Q: A single phenylalanine stands among the methionines of the binding site on this target, a tail assembly chaperone. The target's sequence is MSKIVNITDKLNFEENPALQIGEMQVEVHADAETVLRLMGTFKDKDEADINTVTEMMGLLFDPEAVEQLCAMKKDGKKLSAKSLMVIVQEAMNLVMGEDSPGEQ

The starting nanobody is QVQLVESGGGLVQAGGSLRLSCAASGFTPSTKVTAWFRRAPGKEREFVAAIKLKSGSTFYTDSVKGRFTISRDHAKNTVSLQMNSLRPEDTAVYYCATLDLFILEMYWGQGTRVTVSA

Backbone model:
Amino acid sequence: MSKIVNITDKLNFEENPALQIGEMQVEVHADAETVLRLMGTFKDKDEADINTVTEMMGLLFDPEAVEQLCAMKKDGKKLSAKSLMVIVQEAMNLVMGEDSPGEQ
Amino acid sequence: QVQLVESGGGLVQAGGSLRLSCAASGFTPSTKVTAWFRRAPGKEREFVAAIKLKSGSTFYTDSVKGRFTISRDHAKNTVSLQMNSLRPEDTAVYYCATLDLFILEMYWGQGTRVTVSA
């Protein structure tokens, strides 16, 4: 009889967080590679511009989710650029914002 | 007002080590991540390493993995970058930076120069 060892319970599998936007739940990529690439979008910038926001959306969300967000309408109106920025801000907080800033 | 002051730069031979420090003050409730970037002569500033301030989770660009270690000293409110096995291509001005997640704004230190001679 061959020895088989089940180690599943000894492993940690991270789940990505999600945003609720109306009826839609959008998975947010929170893995280490995504964090690294997100930090890279700020290499020569003090703040995010529209190109930075667009790049961040592609890092934070699956391509299908980006398409759905860009196509989302309420009363025949698409999401404004300001609203897309809010979505990116909230997603960034899920990925990078787990800590309390007051800890010494 | 977020203020970041780097120290620890200098001249070192290839294969040597340096330890950079970043003293931080004035962070906001939205300040969650501190990072190191570098700018080599004639190049764009590039990401080196980051640490989440509470959890201690660390992230490194591929070229420094296994050689550099980012860490935080909670008691001193400092973030450090231990740089081992230094190479001439690590020559750069190193910047400490922190990201405010509410406004997506990066605050930068003034930089500390690292020169690695062949």

How do the two meet?

A: The target's phenylalanine, F42, lies on a helical surface with M39, M92 and M96, flanked by charged loops. The nanobody covers it with its three CDR loops and several framework residues. All structures and binding effects here are computed, not measured. Numbering runs sequentially along each chain.

Q: In round one, does the F27W, F59I, L99T variant bind worse than the start?

A: Yes, it is predicted to, so the start remains the parent, the best design so far. Binder F59 originally rests on target A32 and V35, and L99 on target F42, while F27 has no steady contact. The variant cannot be placed reliably, so its contacts offer no explanation.

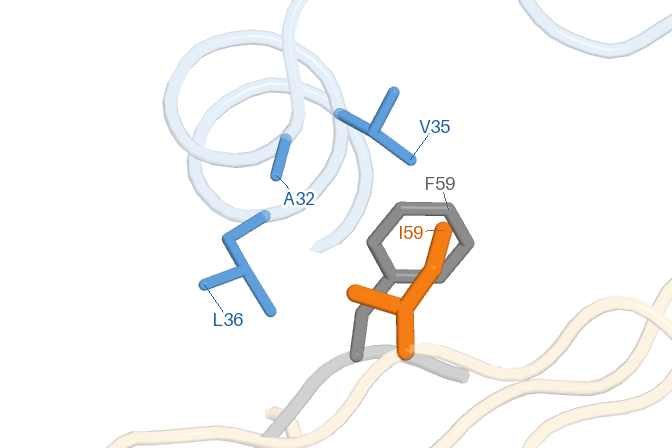
F59I is shown near target A32, V35 and L36, with the old side chain gray, the new orange and target residues blue. The close-ups each come from a single predicted structure, whose polar contacts are dashed; only those that persist from model to model count as bonds in the text.

Q: Do K32R, F102G and E105R leave binding unchanged?

A: No, predicted binding goes up, and this becomes the parent. In CDR3, E105 sits beside target E47, acid against acid, whereas R105 forms a salt bridge with it. That plausibly helps, though no replacement is isolated. Binder position 32 shifts from target G97 to E98, and G102 keeps the backbone hydrogen bond to target Q89.

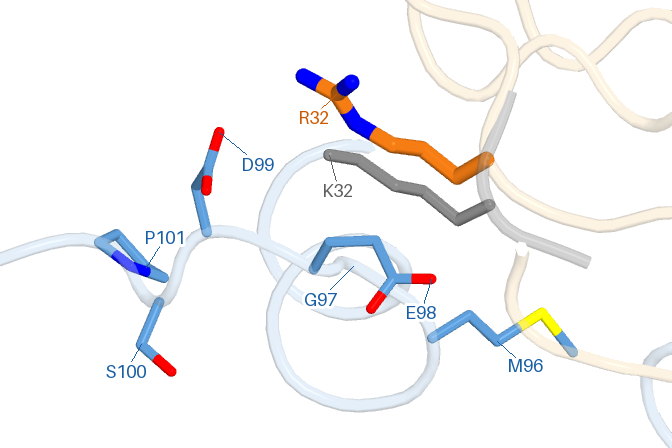
K32R is shown beside target G97, E98 and D99.

Q: Is G102M likely to reinforce the interaction?

A: No, the prediction leaves it as is, and G102 stays. Methionine only grazes target Q89, where glycine makes a backbone bond, so the added side chain seems to find little to hold.

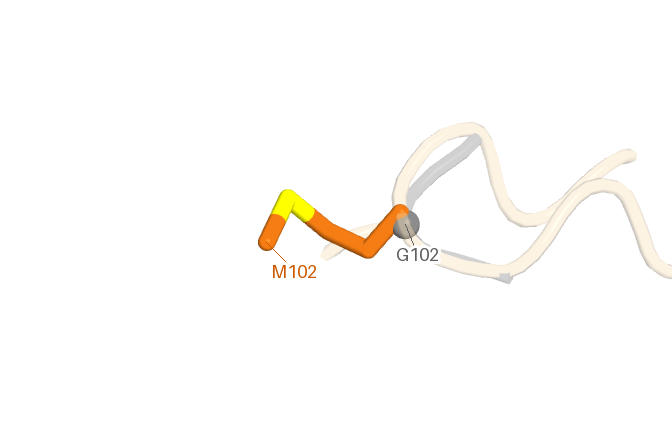
G102M is shown with no target residue close enough to draw.

Q: Would F59V, L99Y and L101V gain or lose affinity?

A: They are expected to lose it, and the parent stands. Binder Y99 spreads from target F42 onto three methionines, V101 adds target N93, and V59 trades target V35 for A32 and L36. Binder G102 loses its bond to target Q89, perhaps because the bulkier tyrosine displaces CDR3.

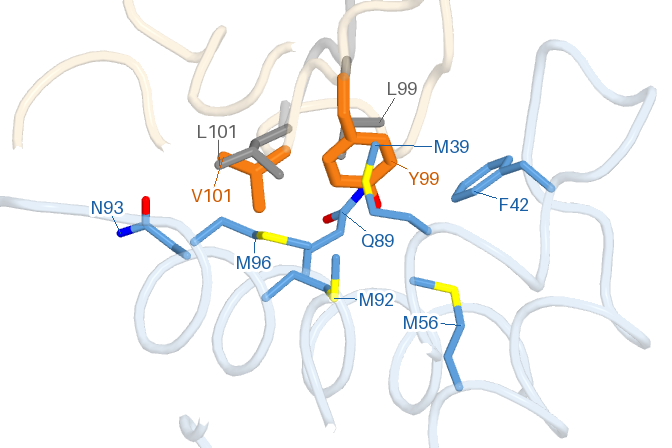
L101V and L99Y are shown among target M39, F42, M92, N93 and M96.

Q: Is the T34A variant a worse binder than the parent?

A: No, it is predicted to be better and becomes the parent. Neither residue at this CDR1 position steadily touches the target, so contacts don't explain the gain.

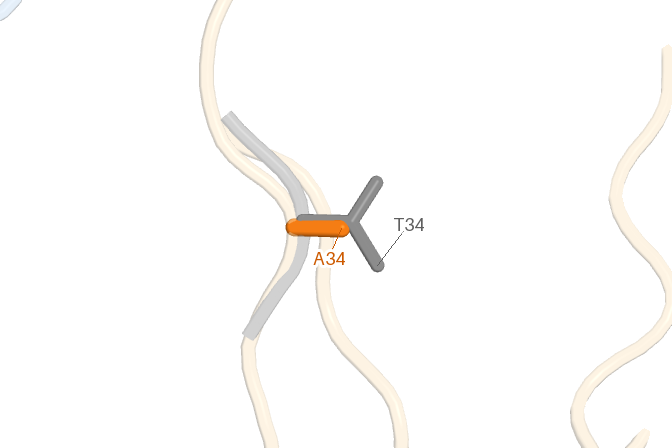
T34A is shown with no target residue within drawing range.

Q: Is binding unchanged by R32K, K54A and L101V?

A: No, computed binding rises sharply, and all three carry forward. Binder position 32 exchanges a salt bridge, which this parent makes with target D99, for packing against M96 and G97. Binder position 54 leaves target E98, and V101 adds target N93 to M92 and M96. A closer fit at this helix end may be responsible, but the credit is shared.

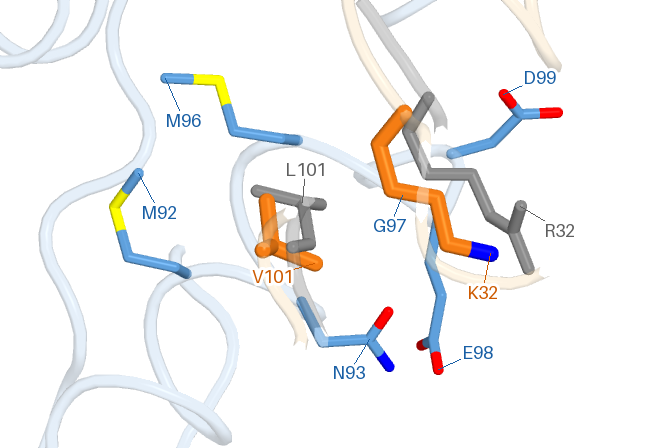
L101V and R32K are shown along target M92, N93, M96, G97 and D99.

Q: Should L104V, R105N and M106I strengthen the interaction?

A: No, they are predicted to undermine it badly and are dropped. Binder positions 104 and 106 lose their backbone hydrogen bonds to target A48 and D46, and 105 loses its salt bridge to target E47. Valine and isoleucine branch close to the backbone, which may disturb this pairing of loops.

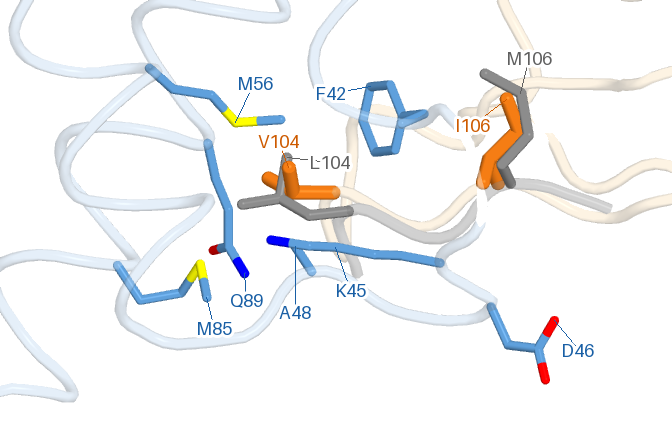
L104V and M106I are shown near target F42, D46, A48 and Q89.

Q: Does affinity rise or fall with F59M, R105K and M106R?

A: Predicted affinity falls steeply, so the parent stays. Binder K105 preserves the salt bridge, but M59 loses target A32. Binder R106 leaves target M39 and bonds to the backbone of K43 and K45, while three framework residues lose hold of target K43. Arginine may be crowding them out.

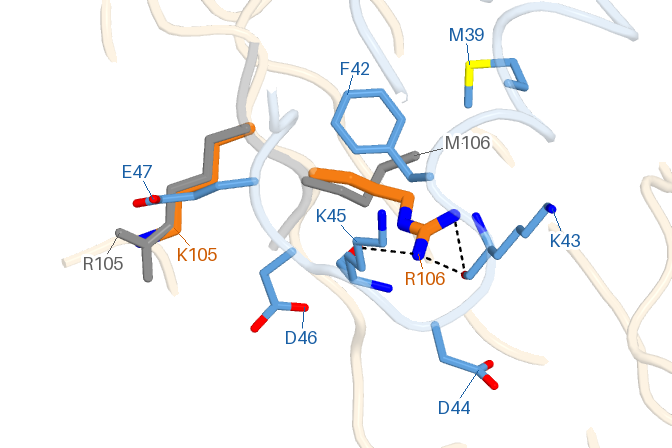
M106R and R105K are shown by target M39, F42, K43, K45 and E47.

Q: Is the S55T, S57T, R105Y variant worse at binding?

A: No, it is predicted to be comparable, and the parent is kept. The threonines lie at the edge, near target D99 and E103. Binder Y105 gives up the salt bridge but lies against target D46 and E47, suggesting that positive charge is optional there.

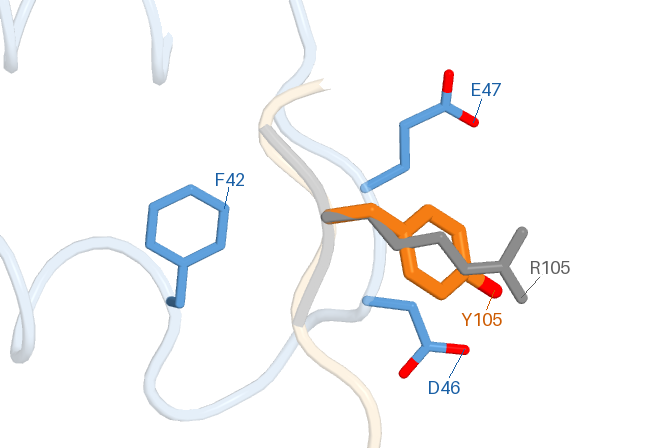
R105Y is shown beside target F42, D46 and E47.

Q: Does binding stay the same with F59R, G102R and L104Y?

A: No, modelled binding drops a long way, and none is retained. Binder R59 adds a salt bridge to target E14, and R102 keeps its backbone bond. Binder Y104 reaches target V53, M56 and M85 but loses M92. A large polar ring may suit this greasy pocket poorly, though the contacts don't settle the cause.

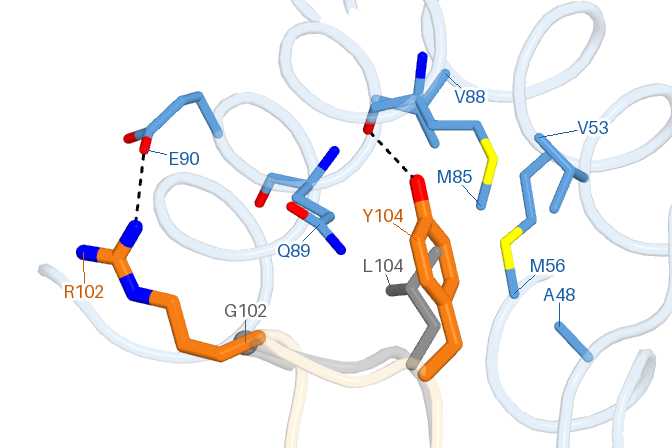
L104Y and G102R are shown near target A48, V53, M56, M85 and Q89.

Q: Are V33F, I103S and R105N likely to reinforce the interaction?

A: No, it is predicted to be much weaker, and the parent holds. Binder N105 loses the bridge to target E47, while position 103 only brushes target Q89 either way. Binder F33 adds target V35 to M39 and M96, but its bulk may explain why binder K32 leaves M96.

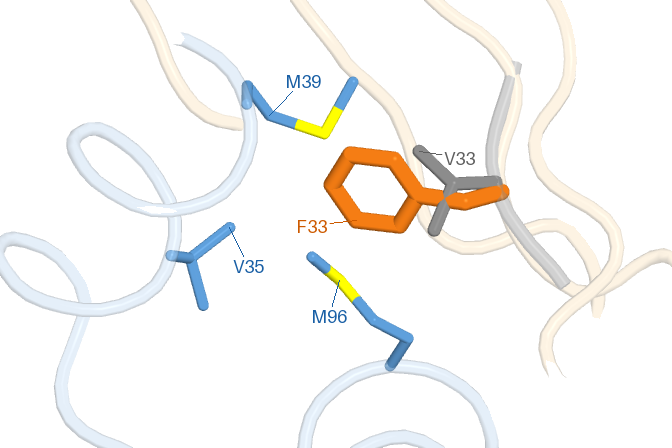
V33F is shown against target V35, M39 and M96.

Q: Would S55G, G102A and I103S gain or lose affinity?

A: Neither, by the prediction, so the parent continues. Binder A102 keeps the backbone bond to target Q89, and positions 55 and 103 hardly touch the target before or after. These side chains appear to contribute little.

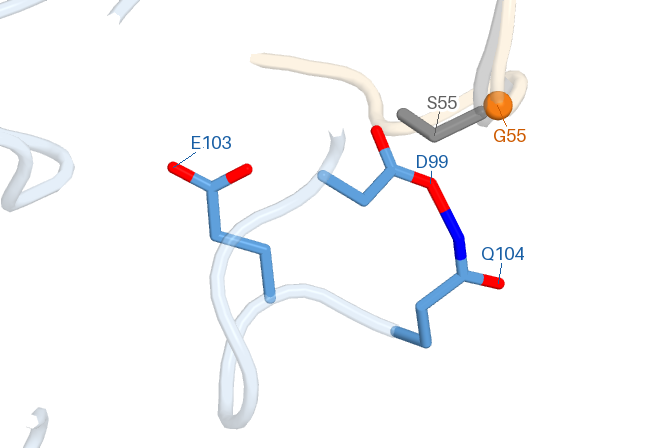
S55G is shown near target D99, E103 and Q104.

Q: Does K32Y make a worse binder?

A: Yes, in the prediction, so K32 stays. Lysine lies against target M96 and G97, while tyrosine keeps only G97, and binder G102 loses its bond to target Q89. A slender, flexible chain seems to fit this helix end better than a ring.

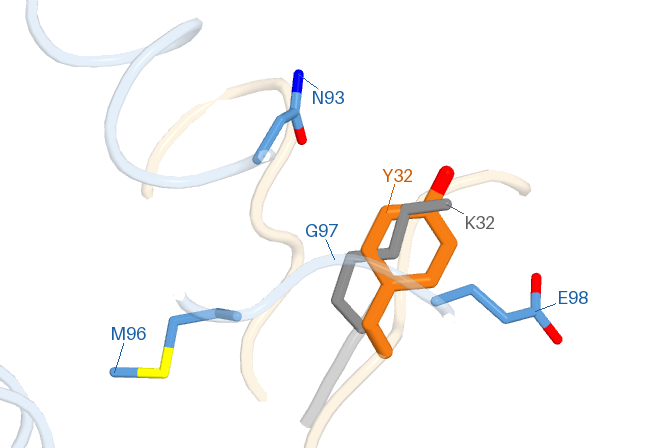
K32Y is shown beside target M96, G97 and E98.

Q: Does S55K leave binding as it is?

A: Yes, computed binding is about level, and S55 remains. Serine skims target D99 and E103, while lysine rests on E98 without a salt bridge. This acidic edge may be too exposed to reward added charge.

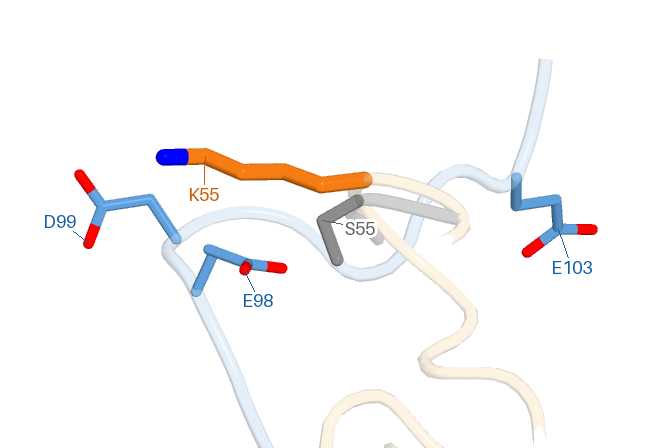
S55K is shown near target E98, D99 and E103.

Q: Is M106V likely to tighten the interaction?

A: No, it is expected to loosen it, so M106 stays. Valine retains target F42 and the backbone bond to D46 but misses M39. Methionine's reach probably helps, although that contact also disappears in rounds where predicted binding holds.

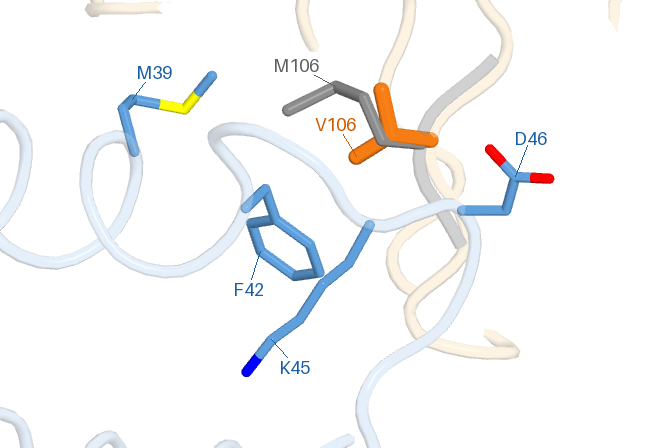
M106V is shown with target M39, F42 and D46.

Q: Is affinity gained or lost with G102T, L104F and R105H?

A: It is predicted to be lost, and the parent stands. Binder T102 keeps its backbone bond, and F104 adds target F42, M56 and M85. However, H105 lacks the salt bridge and binder V101 loses target N93. The larger ring may shift the loop, but this round doesn't isolate it.

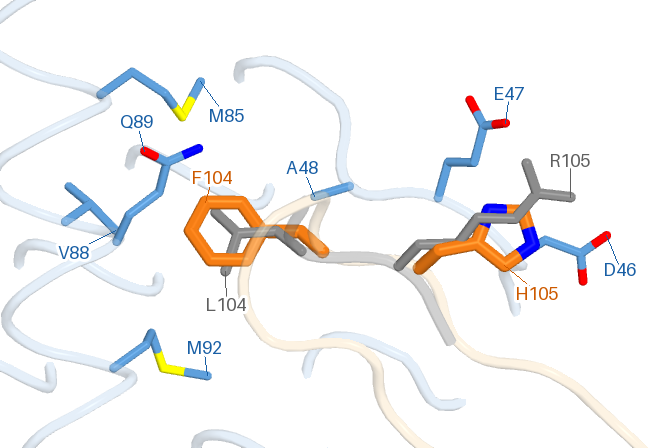
L104F and R105H are shown near target E47, A48, M85 and M92.

Q: Does the V33A, L99N, R105Y variant bind worse?

A: Yes, it is predicted to be far worse and is dropped. Binder A33 loses target M39 and nearly leaves M96, while N99 scarcely reaches target F42. Since R105Y is tolerated in an earlier round, lost hydrophobic packing is the likelier cause.

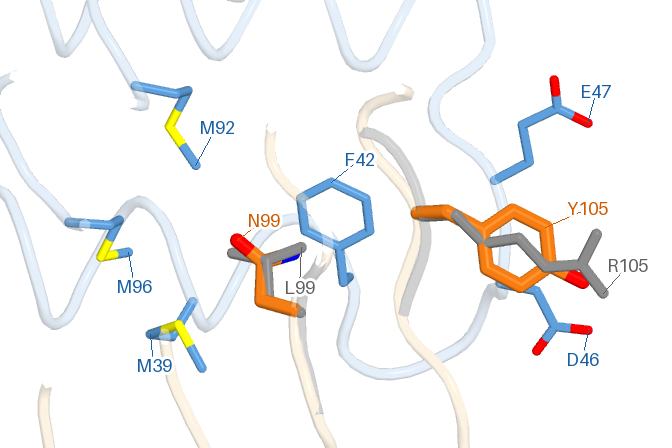
R105Y and L99N are shown among target F42, D46, E47 and M96.

Q: Is binding unaffected by T31I?

A: Yes, predicted binding is about the same, and T31 stays. Neither residue has a steady target contact, and the extra packing elsewhere brings no evident benefit.

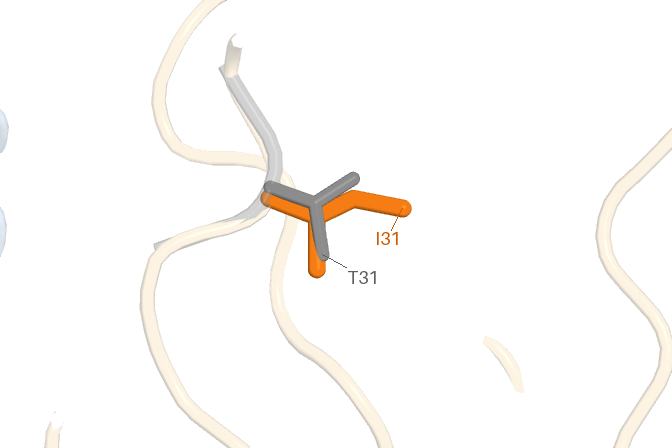
T31I is shown with no target residue near enough to draw.

Q: Which design ranks best overall?

A: The round-six parent, which differs from the start by T34A, K54A, L101V, F102G and E105R. It is predicted to bind far better, with a confidently modelled interface. Its sequence is QVQLVESGGGLVQAGGSLRLSCAASGFTPSTKVAAWFRRAPGKEREFVAAIKLASGSTFYTDSVKGRFTISRDHAKNTVSLQMNSLRPEDTAVYYCATLDVGILRMYWGQGTRVTVSA

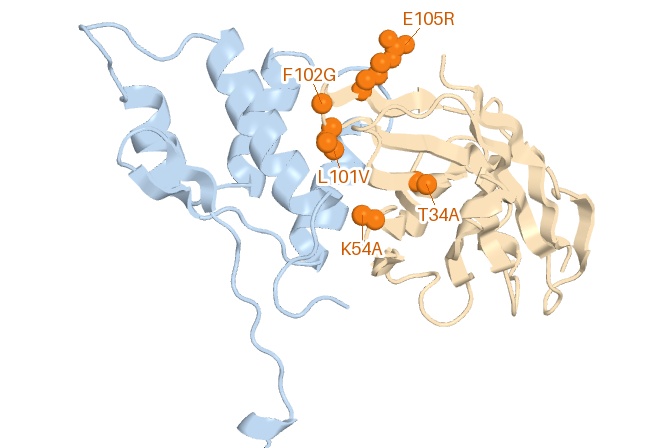
The whole complex shows the target in pale blue and the binder in pale orange, with side chains that differ from the start as orange spheres.

Q: What does this target want from a binder?

A: The predictions favor hydrophobic cover for its helices: moderately sized V33, L99 and V101 from the binder's loops, and aromatic F37, F47 and F59 from its framework. Binder L104 and M106 combine packing with backbone bonds to target A48 and D46. Between them, arginine at 105 complements target E47, though tyrosine appears tolerable. The binder does well with lysine at 32 and alanine at 34, while 55, 57, 102 and 103 accept some variety.

The predictions argue against an acid at binder position 105, rings at 32, 33 or 104, small polar residues at 99, and valine, isoleucine or arginine at 106, though much of that evidence comes from combined replacements. They favor keeping the loop pairing and hydrophobic fit over simply touching more of the target.